# Fitting a helical minibinder to a YadA C-terminal domain

The starting design was an 86-residue minibinder with three helices, and it could not be placed reliably on its target, a YadA C-terminal domain-containing protein from Pasteurellaceae.

Target sequence: MADGVKPTDAVNKRQLDKVSADLDKTKRKLKAGVAGAVAVANIPQVTQAGANLLGVGVGNYNGESAIAVGYSKASDNNKVILKMSAGATTQGDYTFGAGMGYQWK

Starting binder: HPKSYYLKLIGDLIEQLPKYVDTLISILDLILGPDSKENKRNKRNIARGFKRQFKALVKGFEAVENVGDDPEEIMAAFAAAYIKAN

Computed backbone of the complex, before any changes:
């Protein structure tokens, strides 16, 4: 059976199999993205004034995994905290993030 | 005052940035192994992305120098400049 071209044409098995394969790939990449977010979320944050912290986080979601590294720093008076992160997933995608906070008593 | 804390923080980071990136790459070498094409690509892309995030943070902090001490204005200036630089 030839490929469907017109809107009223039937699709053949080859056309359906391609859609199914594309869906499977999209699903794996999205699951890996979730694992990447989990990895970033588990990187520890600096807890002492003036300190620097280098950290690693890992994540897994439904069979996909990720690793992330991060850096955080607190100002000398401990009022300002910044952080950055970068990670890689088992699907070959990358995640990046940064943040800033202000804290007081 | 809050702005002097930002300036010192950024100055310290600029001086240490290459060392922090090298340290993160060394950590990745311990975890991922040093020898495959895939691991080398991952390390390069992570290091490149991390430097981009640092540069965007610097642009955000530079924008804070141009506003007053209102926390809402500080956060807005930081966010707008960070997004623009990224």
């Amino acid at each position: 059976m030839a490929d469907g071209v017109k809107p009223t044409d039937a699709v053949n098995k080859r056309q359906l199999d391609k859609v199914s394969a594309d869906l499977d790939k999209t699903k794996r990449k999205l699951k890996a993205g979730v694992a990447g977010a989990v990895a970033v979320a588990n990187i520890p944050q600096v807890t002492q004034a003036g300190a620097n912290l280098l950290g690693v986080g890992v994540g897994n979601y439904n069979g996909e995994s990720a690793i992330a590294v991060g850096y955080s720093k607190a100002s000398d008076n401990n009022k300002v905290i910044l952080k950055m992160s970068a990670g890689a997933t088992t699907q070959g995608d990358y995640t990046f993030g940064a943040g800033m906070g202000y804290q007081w008593k | 005052h809050p702005k002097s804390y930002y300036l010192k923080l950024i100055g310290d980071l600029i001086e240490q940035l290459p060392k922090y990136v090298d340290t993160l790459i060394s950590i990745l070498d311990l975890i991922l192994g040093p020898d495959s094409k895939e691991n080398k690509r991952n390390k390069r892309n992570i290091a490149r992305g991390f430097k981009r995030q640092f540069k965007a943070l610097v642009k955000g902090f530079e924008a804070v120098e141009n506003v007053g001490d209102d926390p809402e204005e500080i956060m807005a200036a930081f966010a707008a400049a960070y997004i623009k630089a990224n």

Every structure and outcome here reflects a prediction of the interface, with nothing measured at the bench. Each trial mutated the best binder so far, called the baseline, and was judged against it.

## Trial 1: Tyr82→Phe

Tyr82→Phe, in the binder's third helix, left predicted binding about the same. The mutation removed only a hydroxyl, and neither version settled into a pose whose contacts could be trusted.

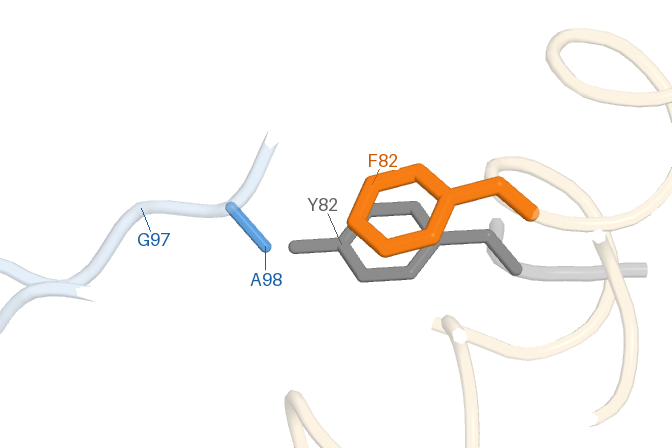
Tyr82→Phe near target Gly97 and Ala98, with the old side chain gray, the new one orange and target residues blue. In every panel, a dashed line is a polar contact in that particular model; a bond that most other predictions lack is treated as absent in the text.

## Trial 2: Leu9→Val + Leu24→Asn

With Leu9→Val + Leu24→Asn in helix 1, the modelled interaction was essentially unchanged. A pose did emerge: Val9 lay against target Val80, while Asn24 met target Leu54, Val69 and Gly70, hydrogen-bonding to the glycine's backbone. These contacts brought no clear advantage, so the starting design remained the baseline.

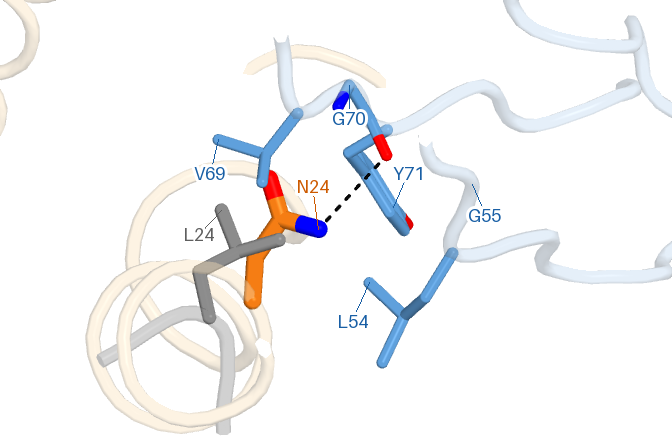
Leu24→Asn beside target Leu54, Val69 and Gly70.

## Trial 3: Phe50→Glu

Phe50→Glu, in helix 2, was predicted to boost binding and was kept. The binder now had a defined pose, but Glu50 only grazed target Phe96, too little contact to explain the gain. Removing the phenylalanine may have mattered more than adding the acid.

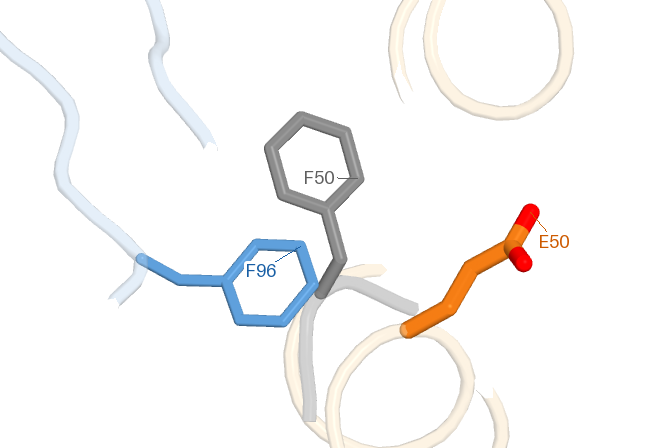
Phe50→Glu near target Phe96, with the old binder superposed on the new pose.

## Trial 4: Ile46→Phe

Predicted binding was far weaker after Ile46→Phe in helix 2. The isoleucine had brushed target Ala88, Tyr94 and Phe96, whereas the variant had no reliable placement. A rigid ring was perhaps too bulky for that space.

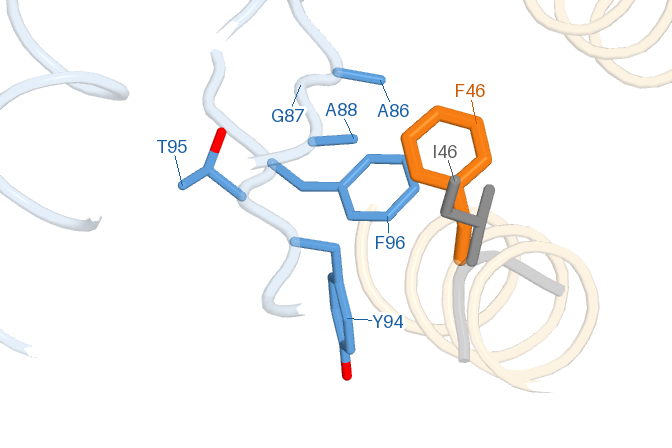
Ile46→Phe, overlaid on the earlier pose, near target Ala88, Tyr94 and Phe96.

## Trial 5: Tyr20→Ile

Tyr20→Ile, in helix 1, made the modelled interaction much stronger and entered the baseline. The tyrosine had rested against target Tyr71, Met84, Ser85 and Ala86. Isoleucine kept those neighbours and added target Val69. A compact, branched side chain probably suited this largely nonpolar stretch of sheet better than a long ring tipped with a hydroxyl.

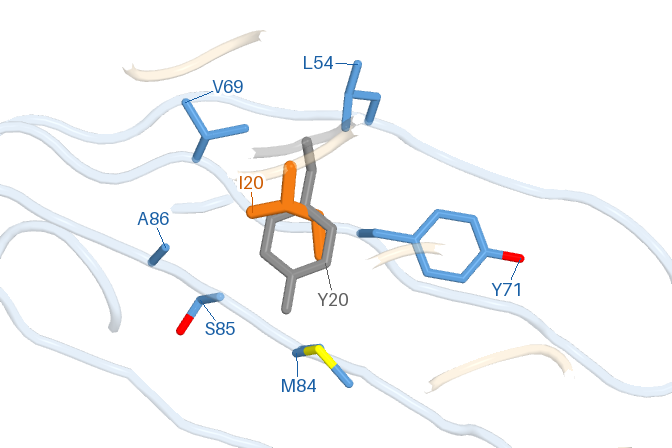
Tyr20→Ile among target Val69, Tyr71, Met84 and Ala86.

## Trial 6: Pro2→Val + Tyr5→Asp

The variant with Pro2→Val + Tyr5→Asp, at the start of helix 1, was predicted to bind better. Pro2 had lacked a consistent partner, while Val2 reached target Tyr102. Asp5 retained the tyrosine's contact with target Ser75, added Val80 and hydrogen-bonded to Asn77 in the target loop. Binder Tyr6 and Met75 also picked up target Leu82 and Gly101, respectively. Both mutations were carried forward, their contributions unseparated.

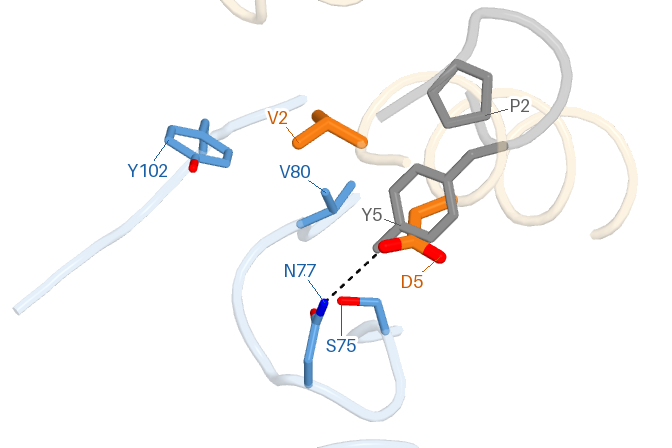
Pro2→Val + Tyr5→Asp with target Ser75, Asn77, Val80 and Tyr102.

## Trial 7: Gln53→Arg

Gln53→Arg, in helix 2, was predicted to diminish binding sharply. Both side chains lay against target Phe96, so the contacts offered no explanation. A longer, charged residue may have been harder to accommodate at this hydrophobic surface.

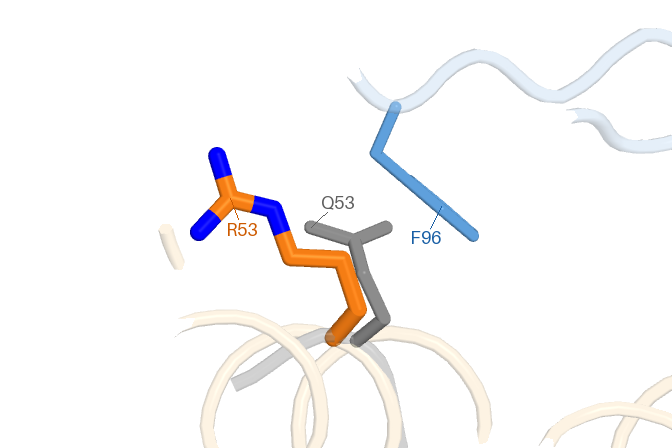
Gln53→Arg next to target Phe96.

## Trial 8: Arg52→His

Arg52→His, also in helix 2, made little difference to predicted binding and was not kept. Arginine had only skimmed target Tyr94, and histidine made no lasting contact, consistent with a peripheral position.

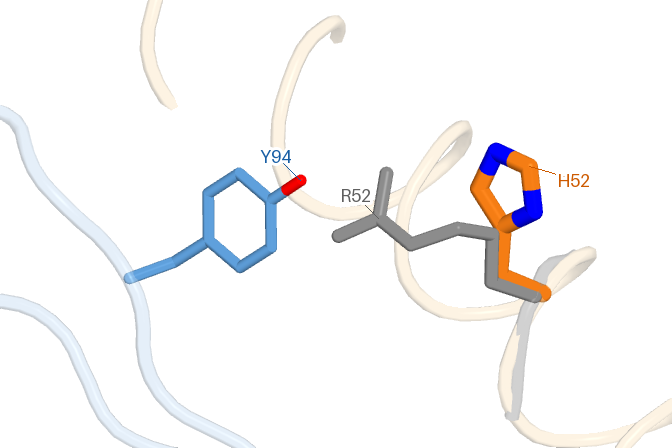
Arg52→His near target Tyr94.

## Trial 9: Thr23→Ile + Ser26→Lys

Predicted binding held level with Thr23→Ile + Ser26→Lys in helix 1, and the baseline stood. Ile23 added target Leu54 to the threonine's Val69 contact, while position 26 stayed off the target. Binder Leu17 gained target Phe96, binder Leu24 gained target Ile67, and binder Ile20 shifted its packing from target Tyr71 toward Ser85. The rearrangement brought no net benefit.

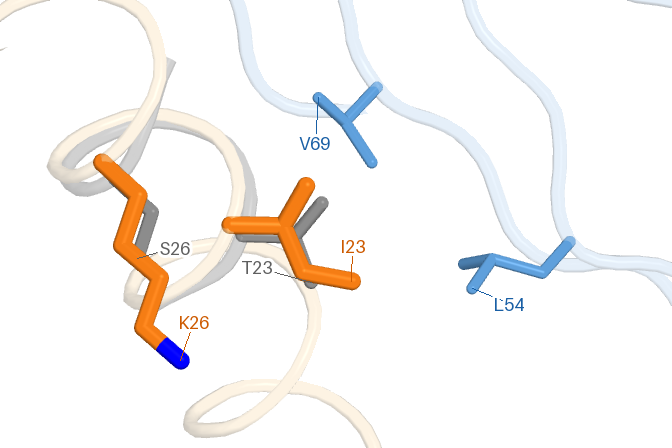
Thr23→Ile + Ser26→Lys with target Leu54 and Val69.

## Trial 10: Leu17→Asp + Thr23→Met

The modelled interaction became much weaker with Leu17→Asp + Thr23→Met in helix 1. Leu17 had touched target Met84, and Thr23 target Val69, but the variant could not be positioned with confidence. Burying an aspartate's charge was a plausible cause, although the methionine could not be ruled out.

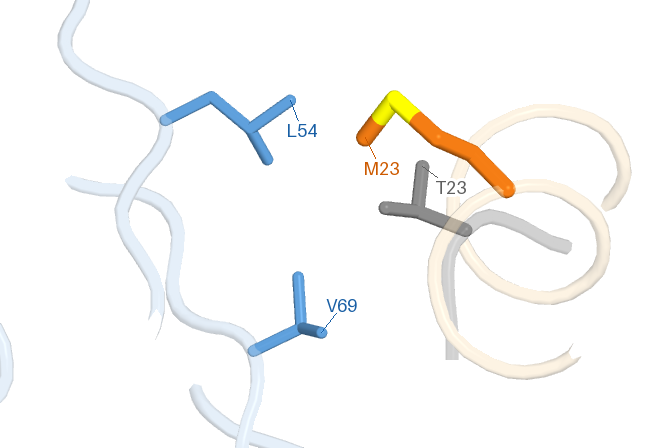
Thr23→Met, overlaid on the earlier pose, beside target Leu54 and Val69.

## Trial 11: Asp12→Glu

With Asp12→Glu in helix 1, the design was predicted to bind about as well as before. The longer acid turned a packing contact with target Lys73 into a salt bridge. Such pairs often barely repay the cost of shedding water and fixing flexible side chains, which may have applied here. Asp12 stayed.

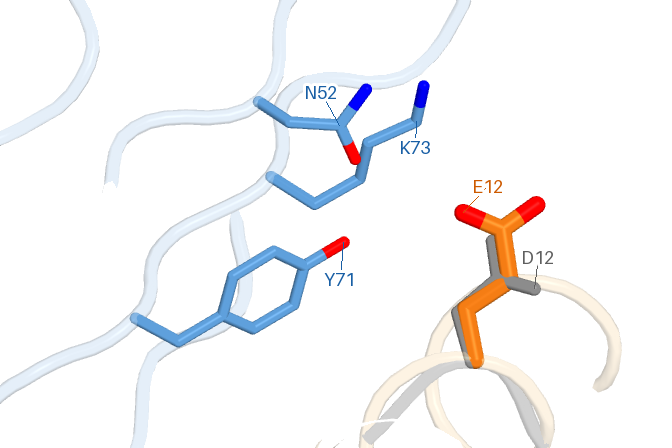
Asp12→Glu with target Asn52, Tyr71 and Lys73.

## Trial 12: Ile10→Val + Phe78→Trp

Ile10→Val + Phe78→Trp, in helices 1 and 3, gave weaker predicted binding. Trp78 spread beyond the phenylalanine's partner, target Met100, to Ala98 and Gly99, while the shorter Val10 kept target Leu82 but lost Met100. Binder Leu9 gained target Ala74, yet binder Tyr6 and Leu13 both left Leu82. Looser packing along helix 1 may have outweighed the larger ring's reach.

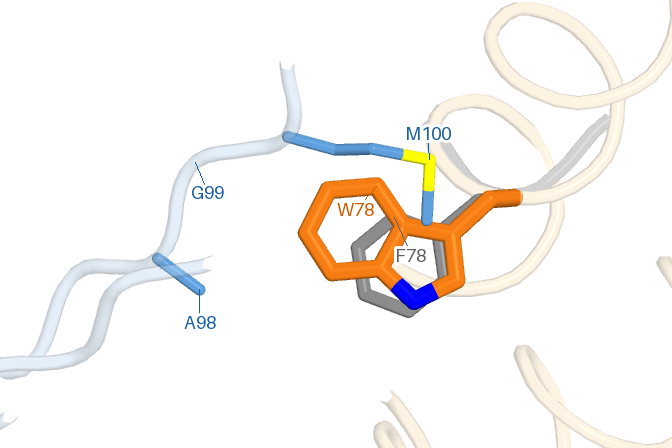
Phe78→Trp over target Ala98, Gly99 and Met100.

## Trial 13: Pro71→Phe

After Pro71→Phe in helix 3, the design was predicted to bind far worse. Either residue contacted target Tyr102, but binder Met75 lost target Gly101. Proline often suits the first turn of a helix, so replacing it may have disturbed how this helix sat.

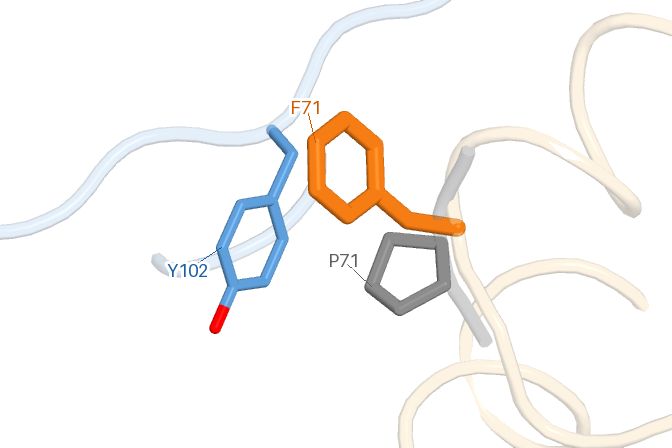
Pro71→Phe beside target Tyr102.

## Trial 14: Gln16→Leu + Phe78→Met

Gln16→Leu + Phe78→Met, in helices 1 and 3, was predicted to diminish binding greatly. Gln16 had leaned on target Tyr71, and Phe78 on target Met100; without them, no dependable pose remained. Losing the polar amide, the rigid ring or both could have been responsible.

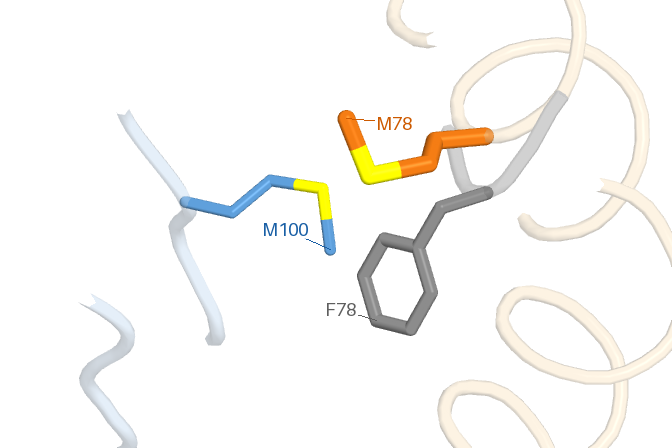
Phe78→Met, overlaid on the earlier pose, near target Met100.

## Trial 15: Thr23→Ile + Phe54→His

Predicted binding was stronger with Thr23→Ile + Phe54→His, in helices 1 and 2, and both joined the baseline. Ile23 again spanned target Leu54 and Val69, while neither residue at position 54 engaged the target steadily. Binder Leu9 gained target Ala74, binder Leu17 gained target Phe96, and binder Ile20 again traded target Tyr71 for Ser85. Binder Asp5 lost its hydrogen bond to target Asn77.

Thr23→Ile had brought no gain alongside Ser26→Lys, so it could not simply take the credit. His54 may have helped indirectly, or Lys26 may have masked a benefit.

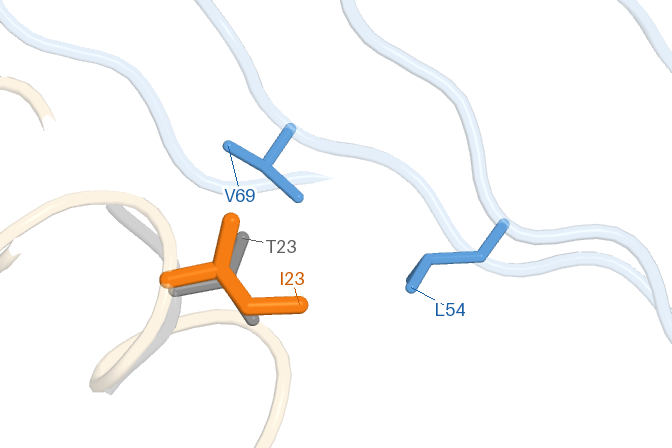
Thr23→Ile against target Leu54 and Val69.

## Trial 16: Leu17→Trp + Leu28→Val

With Leu17→Trp + Leu28→Val in helix 1, the modelled interaction got far weaker. Trp17 kept target Met84 and Phe96 and extended to Ser85 and Ala86, while binder Ile20 lost Met84 and Ser85, suggesting crowding. Leu28 had covered target Ile67 and Ala88, but valine scarcely reached Ala88. Binder Leu13 also lost target Lys83. New contacts from binder Asp5, Leu9 and Ile20 to target Asn77, Ile81 and Tyr71, respectively, did not compensate. Either mutation could have done the damage.

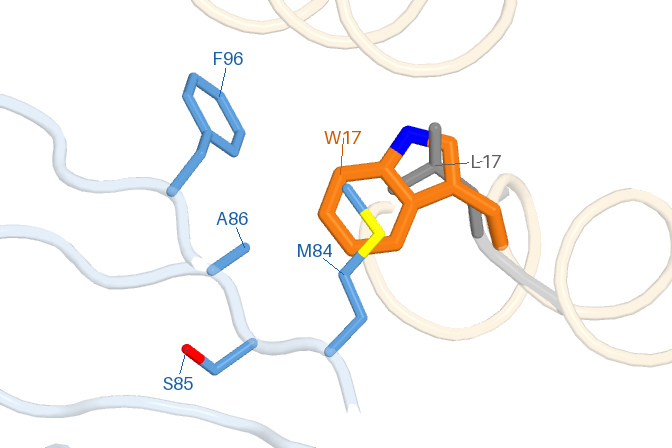
Leu17→Trp among target Met84, Ser85, Ala86 and Phe96.

## The final design

The best design came from trial 15 and carried Pro2→Val + Tyr5→Asp + Tyr20→Ile + Thr23→Ile + Phe50→Glu + Phe54→His. It was predicted to bind far better than the start, with a confidently modelled interface.

Final binder: HVKSDYLKLIGDLIEQLPKIVDILISILDLILGPDSKENKRNKRNIARGEKRQHKALVKGFEAVENVGDDPEEIMAAFAAAYIKAN

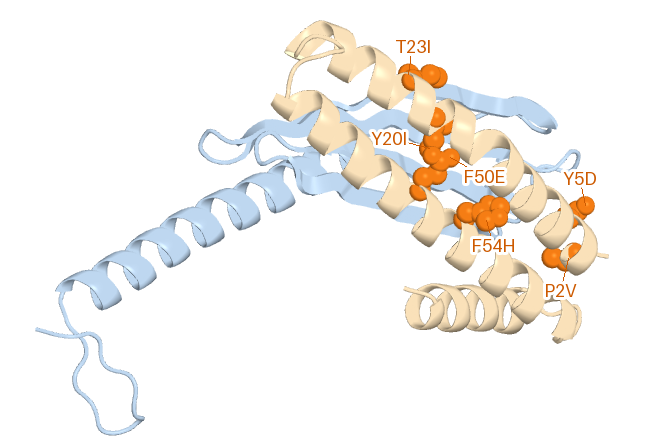
The final complex, with the target pale blue, the binder pale orange and side chains that differ from the start as orange spheres.

## What this target wants from a binder

The predictions favored a long helix laying medium-sized aliphatic side chains across the target's strands. Binder Leu9, Ile10 and Leu13 gathered around target Leu82, and binder Leu17 and Ile20 covered target Met84. Binder Ile23, Leu24, Ile27 and Leu28 continued the stripe over the target patch formed by Leu54, Ile67, Val69 and Ala88. Alongside, binder Pro71, Met75, Phe78 and Tyr82 followed the target strand from Tyr102 back to Ala98.

Polar groups suited the margins. Binder Tyr6 and Gln53 hydrogen-bonded to the target backbone at Gly101 and Gly97, respectively, and binder Asp5 sat by the target's Ser75 loop. Glutamate was preferred to phenylalanine at binder position 50, whereas a salt bridge to target Lys73 added no clear benefit.

The predictions argued against aromatic bulk at binder positions 20, 46 and 71, and against arginine at 53. Paired mutations suggested, less firmly, keeping Ile10, Gln16, Leu17, Leu28 and Phe78. Overall, they favored hydrophobic side chains large enough to reach the sheet and small enough to leave their neighbours' packing intact.